# Side-chain replacements in a minibinder against a bacterial cupin

The target is a bacterial cupin type-2 domain-containing protein.

Target sequence: MLTRTLSDCEEFVAGDHTVLRELLHPDKQAAKVGYSLAHGKLAAGRRSKWHVLKSSEVYYFIAGEGTFAIDGERCSVTAGSMVYVPPGAKQSLENTGTGDVEFLCLVDPAWRMEDESILE

Starting binder sequence: GGEEEEEEEFRERARENFERYKRIKGMSMQQVEYAMYTVKEMFKDNLTPENEELYEEFMRFLEERLEEAEEAEAQ

Predicted starting complex, target first:
Amino acid sequence: MLTRTLSDCEEFVAGDHTVLRELLHPDKQAAKVGYSLAHGKLAAGRRSKWHVLKSSEVYYFIAGEGTFAIDGERCSVTAGSMVYVPPGAKQSLENTGTGDVEFLCLVDPAWRMEDESILE
Amino acid sequence: GGEEEEEEEFRERARENFERYKRIKGMSMQQVEYAMYTVKEMFKDNLTPENEELYEEFMRFLEERLEEAEEAEAQ
Repeated sequence: MLTRTLSDCEEFVAGDHTVLRELLHPDKQAAKVGYSLAHGKLAAGRRSKWHVLKSSEVYYFIAGEGTFAIDGERCSVTAGSMVYVPPGAKQSLENTGTGDVEFLCLVDPAWRMEDESILE
Repeated sequence: GGEEEEEEEFRERARENFERYKRIKGMSMQQVEYAMYTVKEMFKDNLTPENEELYEEFMRFLEERLEEAEEAEAQ
């Protein structure tokens, strides 16, 4: 059985300046999946850098309030919101609330540093 | 298969991942730190005597990349 608890995952700052903990990655754990799963947070008053990923990405928001931008489109996000980011789309998340914005990211194919381009 | 087959698969996966890192030119401190984190996580439950030499090889390479990244940022 493969299980991981968030509190046991090491925290790191991603290239877009969100704060992440990686829950599942096929390069690190013996899981027969093509995707990766991470938990992320973004402090109040902060915005992620605009970036592009070759993989598709799904955000599922757990807490907080924000504005998500994909190319020329924007939407509000709150707990329970899902955002699909197509491969190659420009993306940015802004925390518009007073607490952390928290989310899960599912990235398919699994996230790798060479697949990300920071635009700022 | 057996225990030896699982260890061989692990080593193959670890080397494949490490070859990807070797191809990245001019890694940032952030990228090197993520690579080190990746290597530590891969070996966390697989640090046998045979795998320890491989782990040390990967970490030594990344330590050199970290020094290069630190020098580049200090300029």

All structures here were modelled, and every statement about binding is a computed prediction rather than a measurement.

## 1. N17Y/Q30L/K44Y

N17Y/Q30L/K44Y was predicted to bind worse than the starting design, which remained the reference. Binder Asn17 and Gln30 had only grazed the target, whereas Tyr17 rested against target Asp27 and Leu30 against target Val13. Tyr44 removed a positive charge near target Arg4 but found no lasting partner. Elsewhere, binder Tyr37 gained hydrogen bonds to the target backbone, while both it and binder Glu41 lost their packing against target Lys28. That loss may have outweighed the gains.

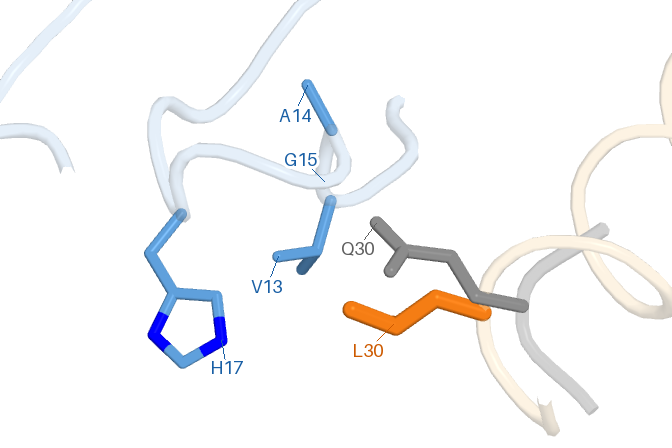
Q30L beside target Val13, Ala14 and Gly15, with the old side chain gray, the new one orange and target residues blue. Here and below, any dashes link polar atoms that lie close in one sampled model; the text counts only contacts that most of the models share.

## 2. Y37N/K40R/K44R

Predicted affinity increased with Y37N/K40R/K44R, all in the binder's second helix, and this variant became the reference. Tyr37 had lain against target Glu10 and Lys28, and the smaller Asn37 hydrogen-bonded to both. Lys40 had lacked a stable partner, but Arg40 formed a salt bridge with target Glu10. Arg44, like the lysine before it, sat near the like-charged target Arg4.

Better polar pairing with this charged patch probably explained the gain, even though binder Tyr34 and Thr38 lost their hydrogen bonds to target Lys28.

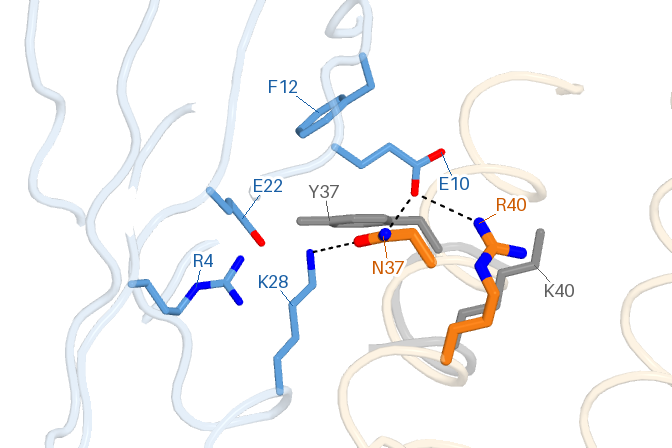
Y37N and K40R with target Arg4, Glu10, Phe12, Glu22 and Lys28.

## 3. N17S/I24S

N17S/I24S underperformed the new reference in silico. Asn17, in the binder's first helix, had hydrogen-bonded to target Asp27, which the shorter serine hardly reached. Ile24, in the following loop, had leaned on target Met113 and Glu114, and Ser24 kept neither contact. Both replacements took away interacting surface, and a new hydrogen bond from binder Gln30 to the backbone of target Val13 apparently did not compensate.

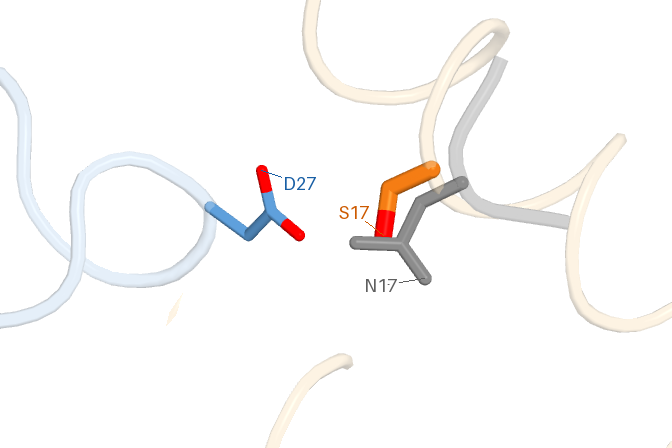
N17S next to target Asp27.

## 4. N17L/N37R/E41R

N17L/N37R/E41R was a far poorer predicted binder than the reference. Binder Glu41 had formed a salt bridge with target Arg4, and Arg41 put a like charge there instead. Arg37 paired with target Glu10, but the Asn37 hydrogen bonds disappeared, as did binder Arg40's salt bridge to that glutamate. Leu17 could not keep the hydrogen bond to target Asp27. The charge reversal was a plausible main cause, although it was not tested alone.

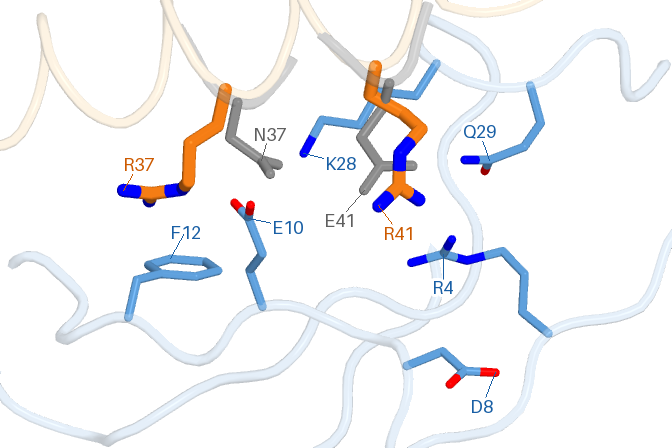
E41R and N37R among target Arg4, Glu10, Phe12 and Lys28.

## 5. R13E/Y34M/N37E

Predicted affinity decreased sharply with R13E/Y34M/N37E. The variant could not be placed reliably on the target, so only the old contacts offered clues. Binder Tyr34 had nestled against target Phe12, Glu22 and Trp111 and hydrogen-bonded to Glu22, and methionine has neither its ring nor its hydroxyl. Glu37 also put an acid where Asn37 had bonded to target Glu10, which may have caused repulsion. Binder Arg13 had only brushed target Pro26 and Ala30.

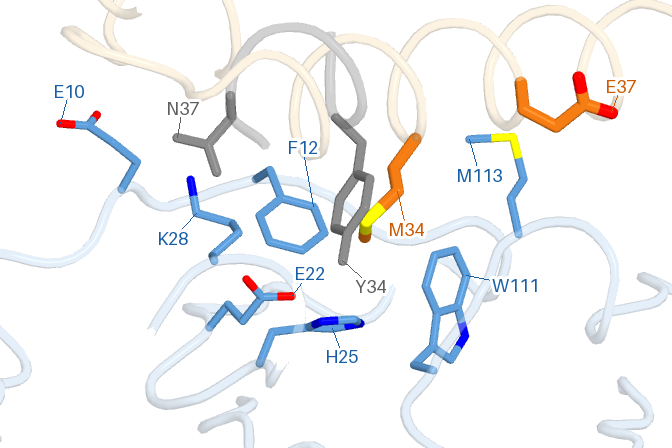
Y34M and N37E with target Glu10, Phe12, Glu22, Lys28 and Trp111.

## 6. Q30R/A35R

Q30R/A35R was predicted to impair binding severely, and it gave no trustworthy model of the complex. In the reference, binder Gln30 had made only glancing contact with target Val13, as had binder Ala35 with target Met113, so lost contacts did not explain the result. Long, charged side chains may have been hard to accommodate beside these nonpolar target residues.

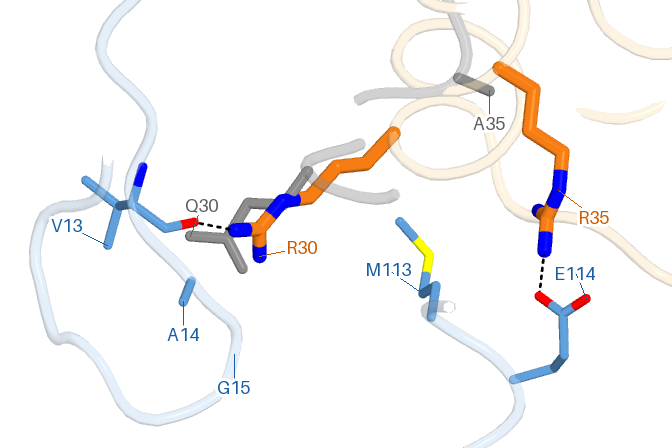
A35R and Q30R near target Val13, Ala14, Gly15, Met113 and Glu114.

## 7. R20L/A35L

R20L/A35L was predicted to bind far worse than the reference, and its position on the target was uncertain. Arg20, in the binder's first helix, had formed salt bridges with target Asp27 and Glu114 while lying against target Arg112. Leucine cannot pair with those acids. As in variant 6, binder Ala35 also became larger, so crowding near target Met113 was another possible cause.

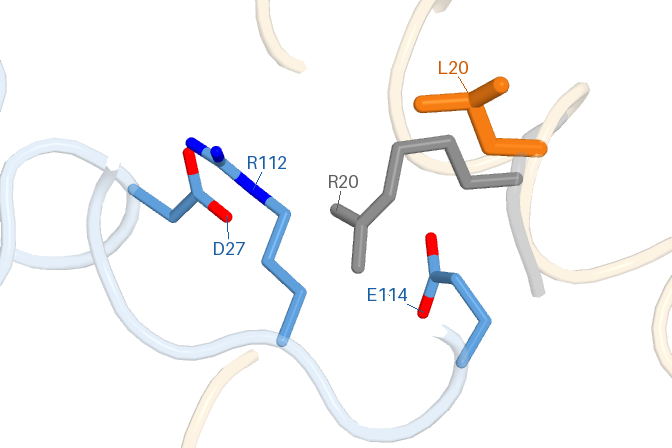
R20L laid onto the reference pose, with target Asp27, Arg112 and Glu114.

## 8. R20I/Q30Y/N37M

R20I/Q30Y/N37M was a poorer predicted binder than the reference. Tyr30 reached much more of the target than glutamine had, contacting Ala14, Gly15 and Trp111 and hydrogen-bonding to Glu116. However, Ile20 gave up the salt bridges to target Asp27 and Glu114, and Met37 lay against target Glu10 and Phe12 without asparagine's hydrogen bonds. The added packing seemingly could not repay the polar interactions that were lost.

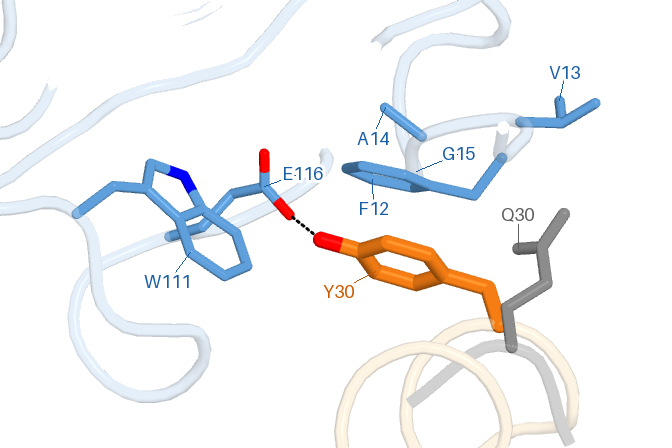
Q30Y with target Ala14, Gly15, Trp111 and Glu116.

## 9. N17V/N37Q

N17V/N37Q outperformed the reference in silico and took its place, carrying Arg40 and Arg44 forward. Val17 stayed against target Asp27 and Gln37 against target Glu10, but neither kept the hydrogen bonds of the asparagine it replaced. New ones appeared elsewhere, from binder Arg13 to the backbone of target Asp27 and from binder Gln30 to the backbone of target Val13.

The replaced residues' own contacts did not explain the gain. Together they may have let neighbouring side chains settle more favorably.

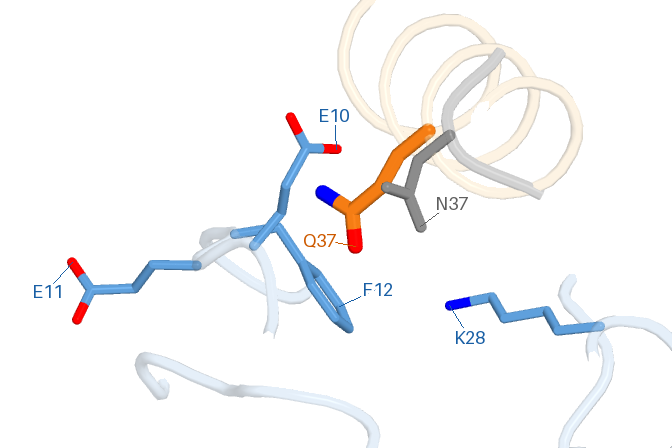
N37Q beside target Glu10, Glu11, Phe12 and Lys28.

## 10. I24M/Q37N/E64R

With I24M/Q37N/E64R, predicted affinity decreased relative to the new reference. Met24 touched target Met113 and Glu114, as isoleucine had, and Asn37 regained hydrogen bonds to target Glu10 and Lys28. Position 64, in the binder's third helix, had no persistent target contact before or after. Nothing in these contacts accounted for the decline, a reminder that extra hydrogen bonds need not improve predicted binding.

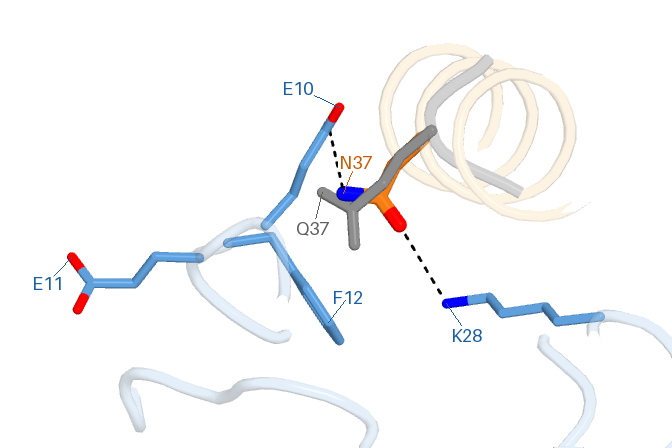
Q37N with target Glu10, Glu11, Phe12 and Lys28.

## 11. R13N/Y34S

R13N/Y34S underperformed by a wide margin in silico, and no dependable bound arrangement emerged. Binder Arg13 had hydrogen-bonded to the backbone of target Asp27, which the shorter asparagine might not reach. Binder Tyr34 had contacted target Phe12, Glu22, Trp111 and Met113. Serine keeps a hydroxyl, but probably could neither fill that space nor extend to Glu22.

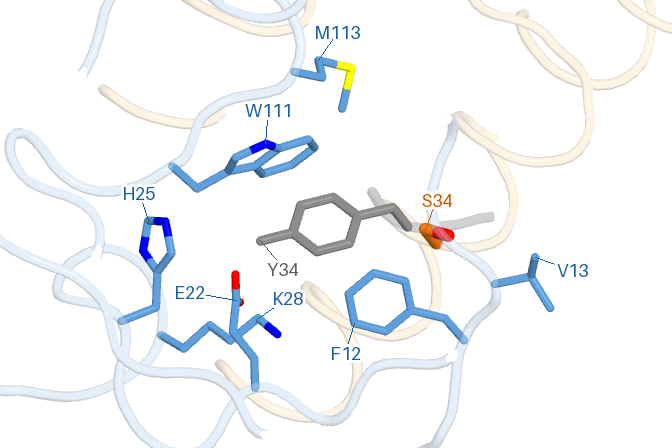
Y34S laid onto the reference pose, among target Phe12, Glu22, Trp111 and Met113.

## 12. Q37S/R40K/R44K

Q37S/R40K/R44K left predicted affinity about the same, and the reference was kept. Ser37 hydrogen-bonded to target Glu10, where glutamine had simply rested against it. Lys40 lost the salt bridge to that glutamate, while Lys44 no longer sat close to target Arg4, and binder Glu41 gained a hydrogen bond to target Gln29. Gains and losses may have cancelled, or these contacts may each have mattered little.

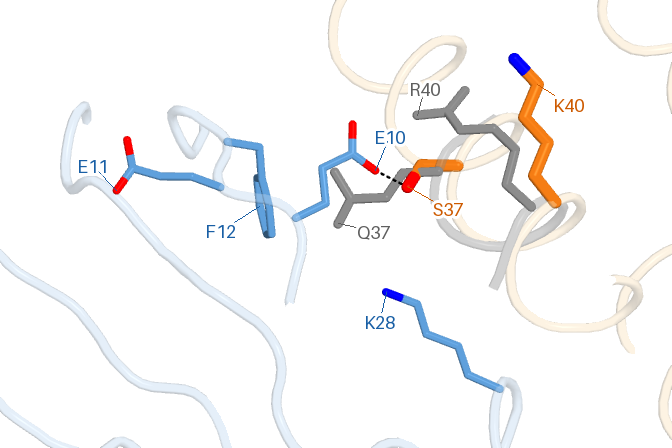
Q37S and R40K near target Glu10, Glu11, Phe12 and Lys28.

## 13. R11M/E12A

R11M/E12A was predicted to bind about as well as the reference and was not carried forward. Neither position in the binder's first helix engaged the target consistently, before or after replacement, which probably explained why removing their charges made little difference.

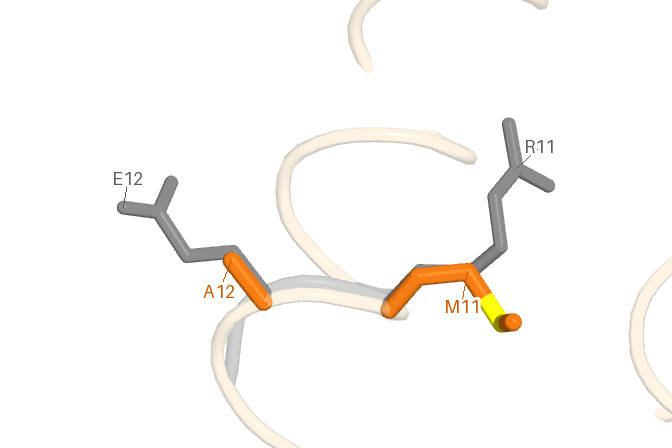
R11M and E12A on the binder, with no target residue near enough to draw.

## 14. R13Y/Y34I/R44W

R13Y/Y34I/R44W was a much poorer predicted binder, with no reliable placement on the target. The replacements removed the arginine that had bonded to the backbone of target Asp27 and the tyrosine that had joined target Phe12, Glu22 and Trp111. Isoleucine is hydrophobic but offers no flat ring or hydroxyl. Any relief from removing binder Arg44's charge near target Arg4 was apparently too small to help.

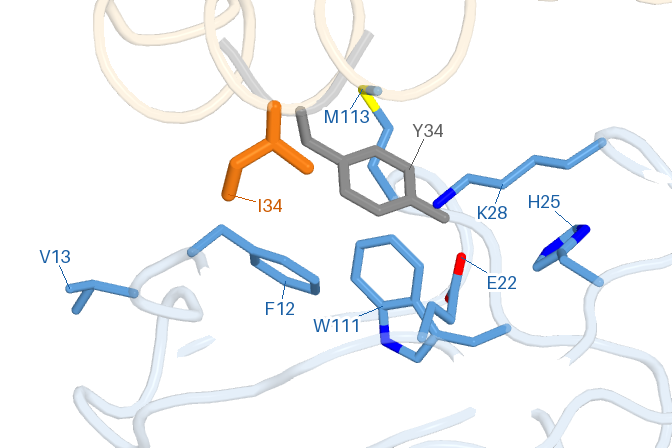
Y34I laid onto the reference pose, with target Phe12, Glu22, Trp111 and Met113.

## 15. F10L/M42I

Predicted binding was essentially unchanged by F10L/M42I, so the reference stood. Binder position 10 stayed out of regular contact with the target, and Ile42 skimmed target Asp27 and Lys28 much as methionine had. Binder Arg20 lost its packing and salt bridge with target Glu114, suggesting that this pairing was dispensable while the one with target Asp27 remained.

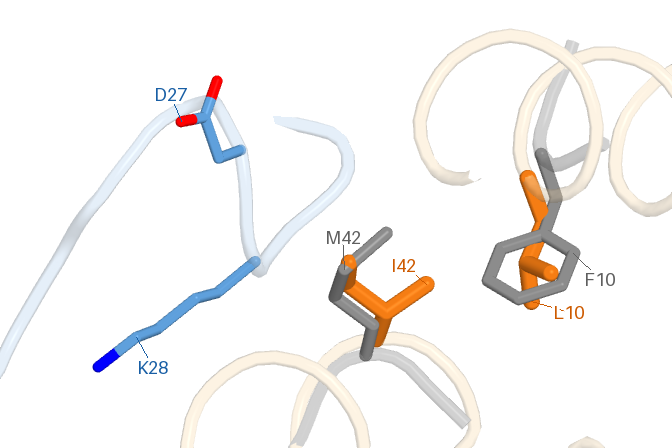
M42I and F10L with target Asp27 and Lys28.

## 16. E50Q/E64R

E50Q/E64R performed on a par with the reference in silico and was not adopted. Both positions lay in the binder's third helix and made no sustained target contact in either form. Making the binder more positive at these sites brought no evident benefit.

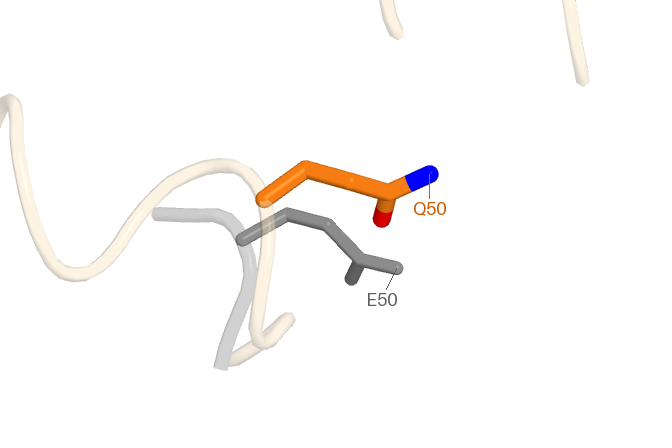
E50Q on the binder, with no target residue close enough to show.

## 17. I24M/Q37N

I24M/Q37N was predicted to impair binding. Met24 kept isoleucine's contact with target Met113 but not with Glu114. Asn37 traded glutamine's packing against target Glu10 for hydrogen bonds to Glu10 and Lys28. Binder Glu41 and Arg44 gained hydrogen bonds to the target backbone, while binder Gln30 lost contact with target Ala14.

This repeated the decline of variant 10 without E64R, pointing to one or both of the shared replacements, although the contacts gave no clear reason.

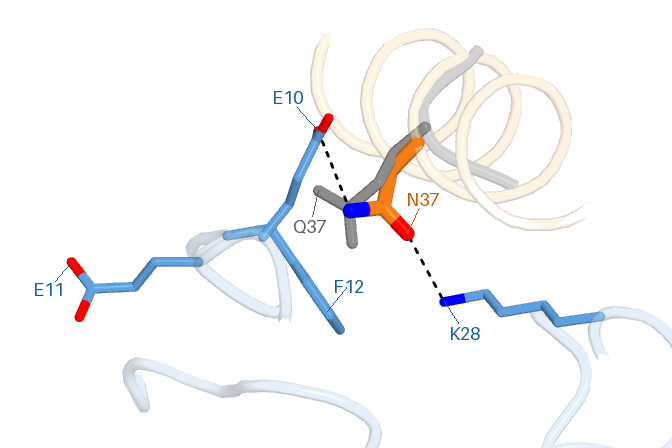
Q37N alongside target Glu10, Glu11, Phe12 and Lys28.

## The final design

The best design was variant 9, which carried N17V/Y37Q/K40R/K44R relative to the start. It was predicted to bind far better than the starting design, and its interface was modelled with confidence.

Final binder sequence: GGEEEEEEEFRERAREVFERYKRIKGMSMQQVEYAMQTVREMFRDNLTPENEELYEEFMRFLEERLEEAEEAEAQ

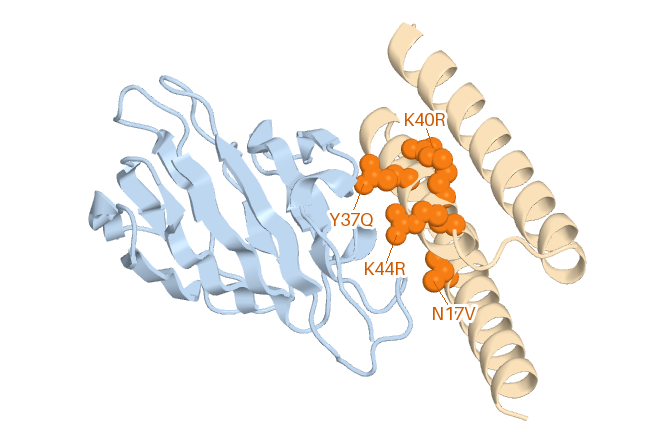
The whole final complex, with the target pale blue, the binder pale orange and side chains that differ from the start as orange spheres.

## What this target wants from a binder

The predictions favored a nonpolar centre flanked by matched charges, although replacements always came in groups, so individual roles are inferred. At the centre, binder Tyr34 supplied a ring for target Phe12 and Trp111 and a hydroxyl for Glu22, while binder Tyr21, Ile24, Met27 and Gln31 gathered around target Met113. On the flanks, the favored arrangement paired binder Arg20 with target Asp27 and binder Glu41 with target Arg4 and Lys28, with binder Arg13 and Gln30 hydrogen-bonding to the target backbone.

The best predicted combination had a compact valine at binder position 17 and a neutral, polar glutamine at 37. Serine at 37 did about as well when lysines replaced Arg40 and Arg44, so the salt bridge from position 40 to target Glu10 appeared optional.

Every variant that replaced binder Tyr34 or Arg20, enlarged Ala35, changed Ile24 or reversed the charge of Glu41 was predicted to bind worse, so the predictions favor leaving those residues in place.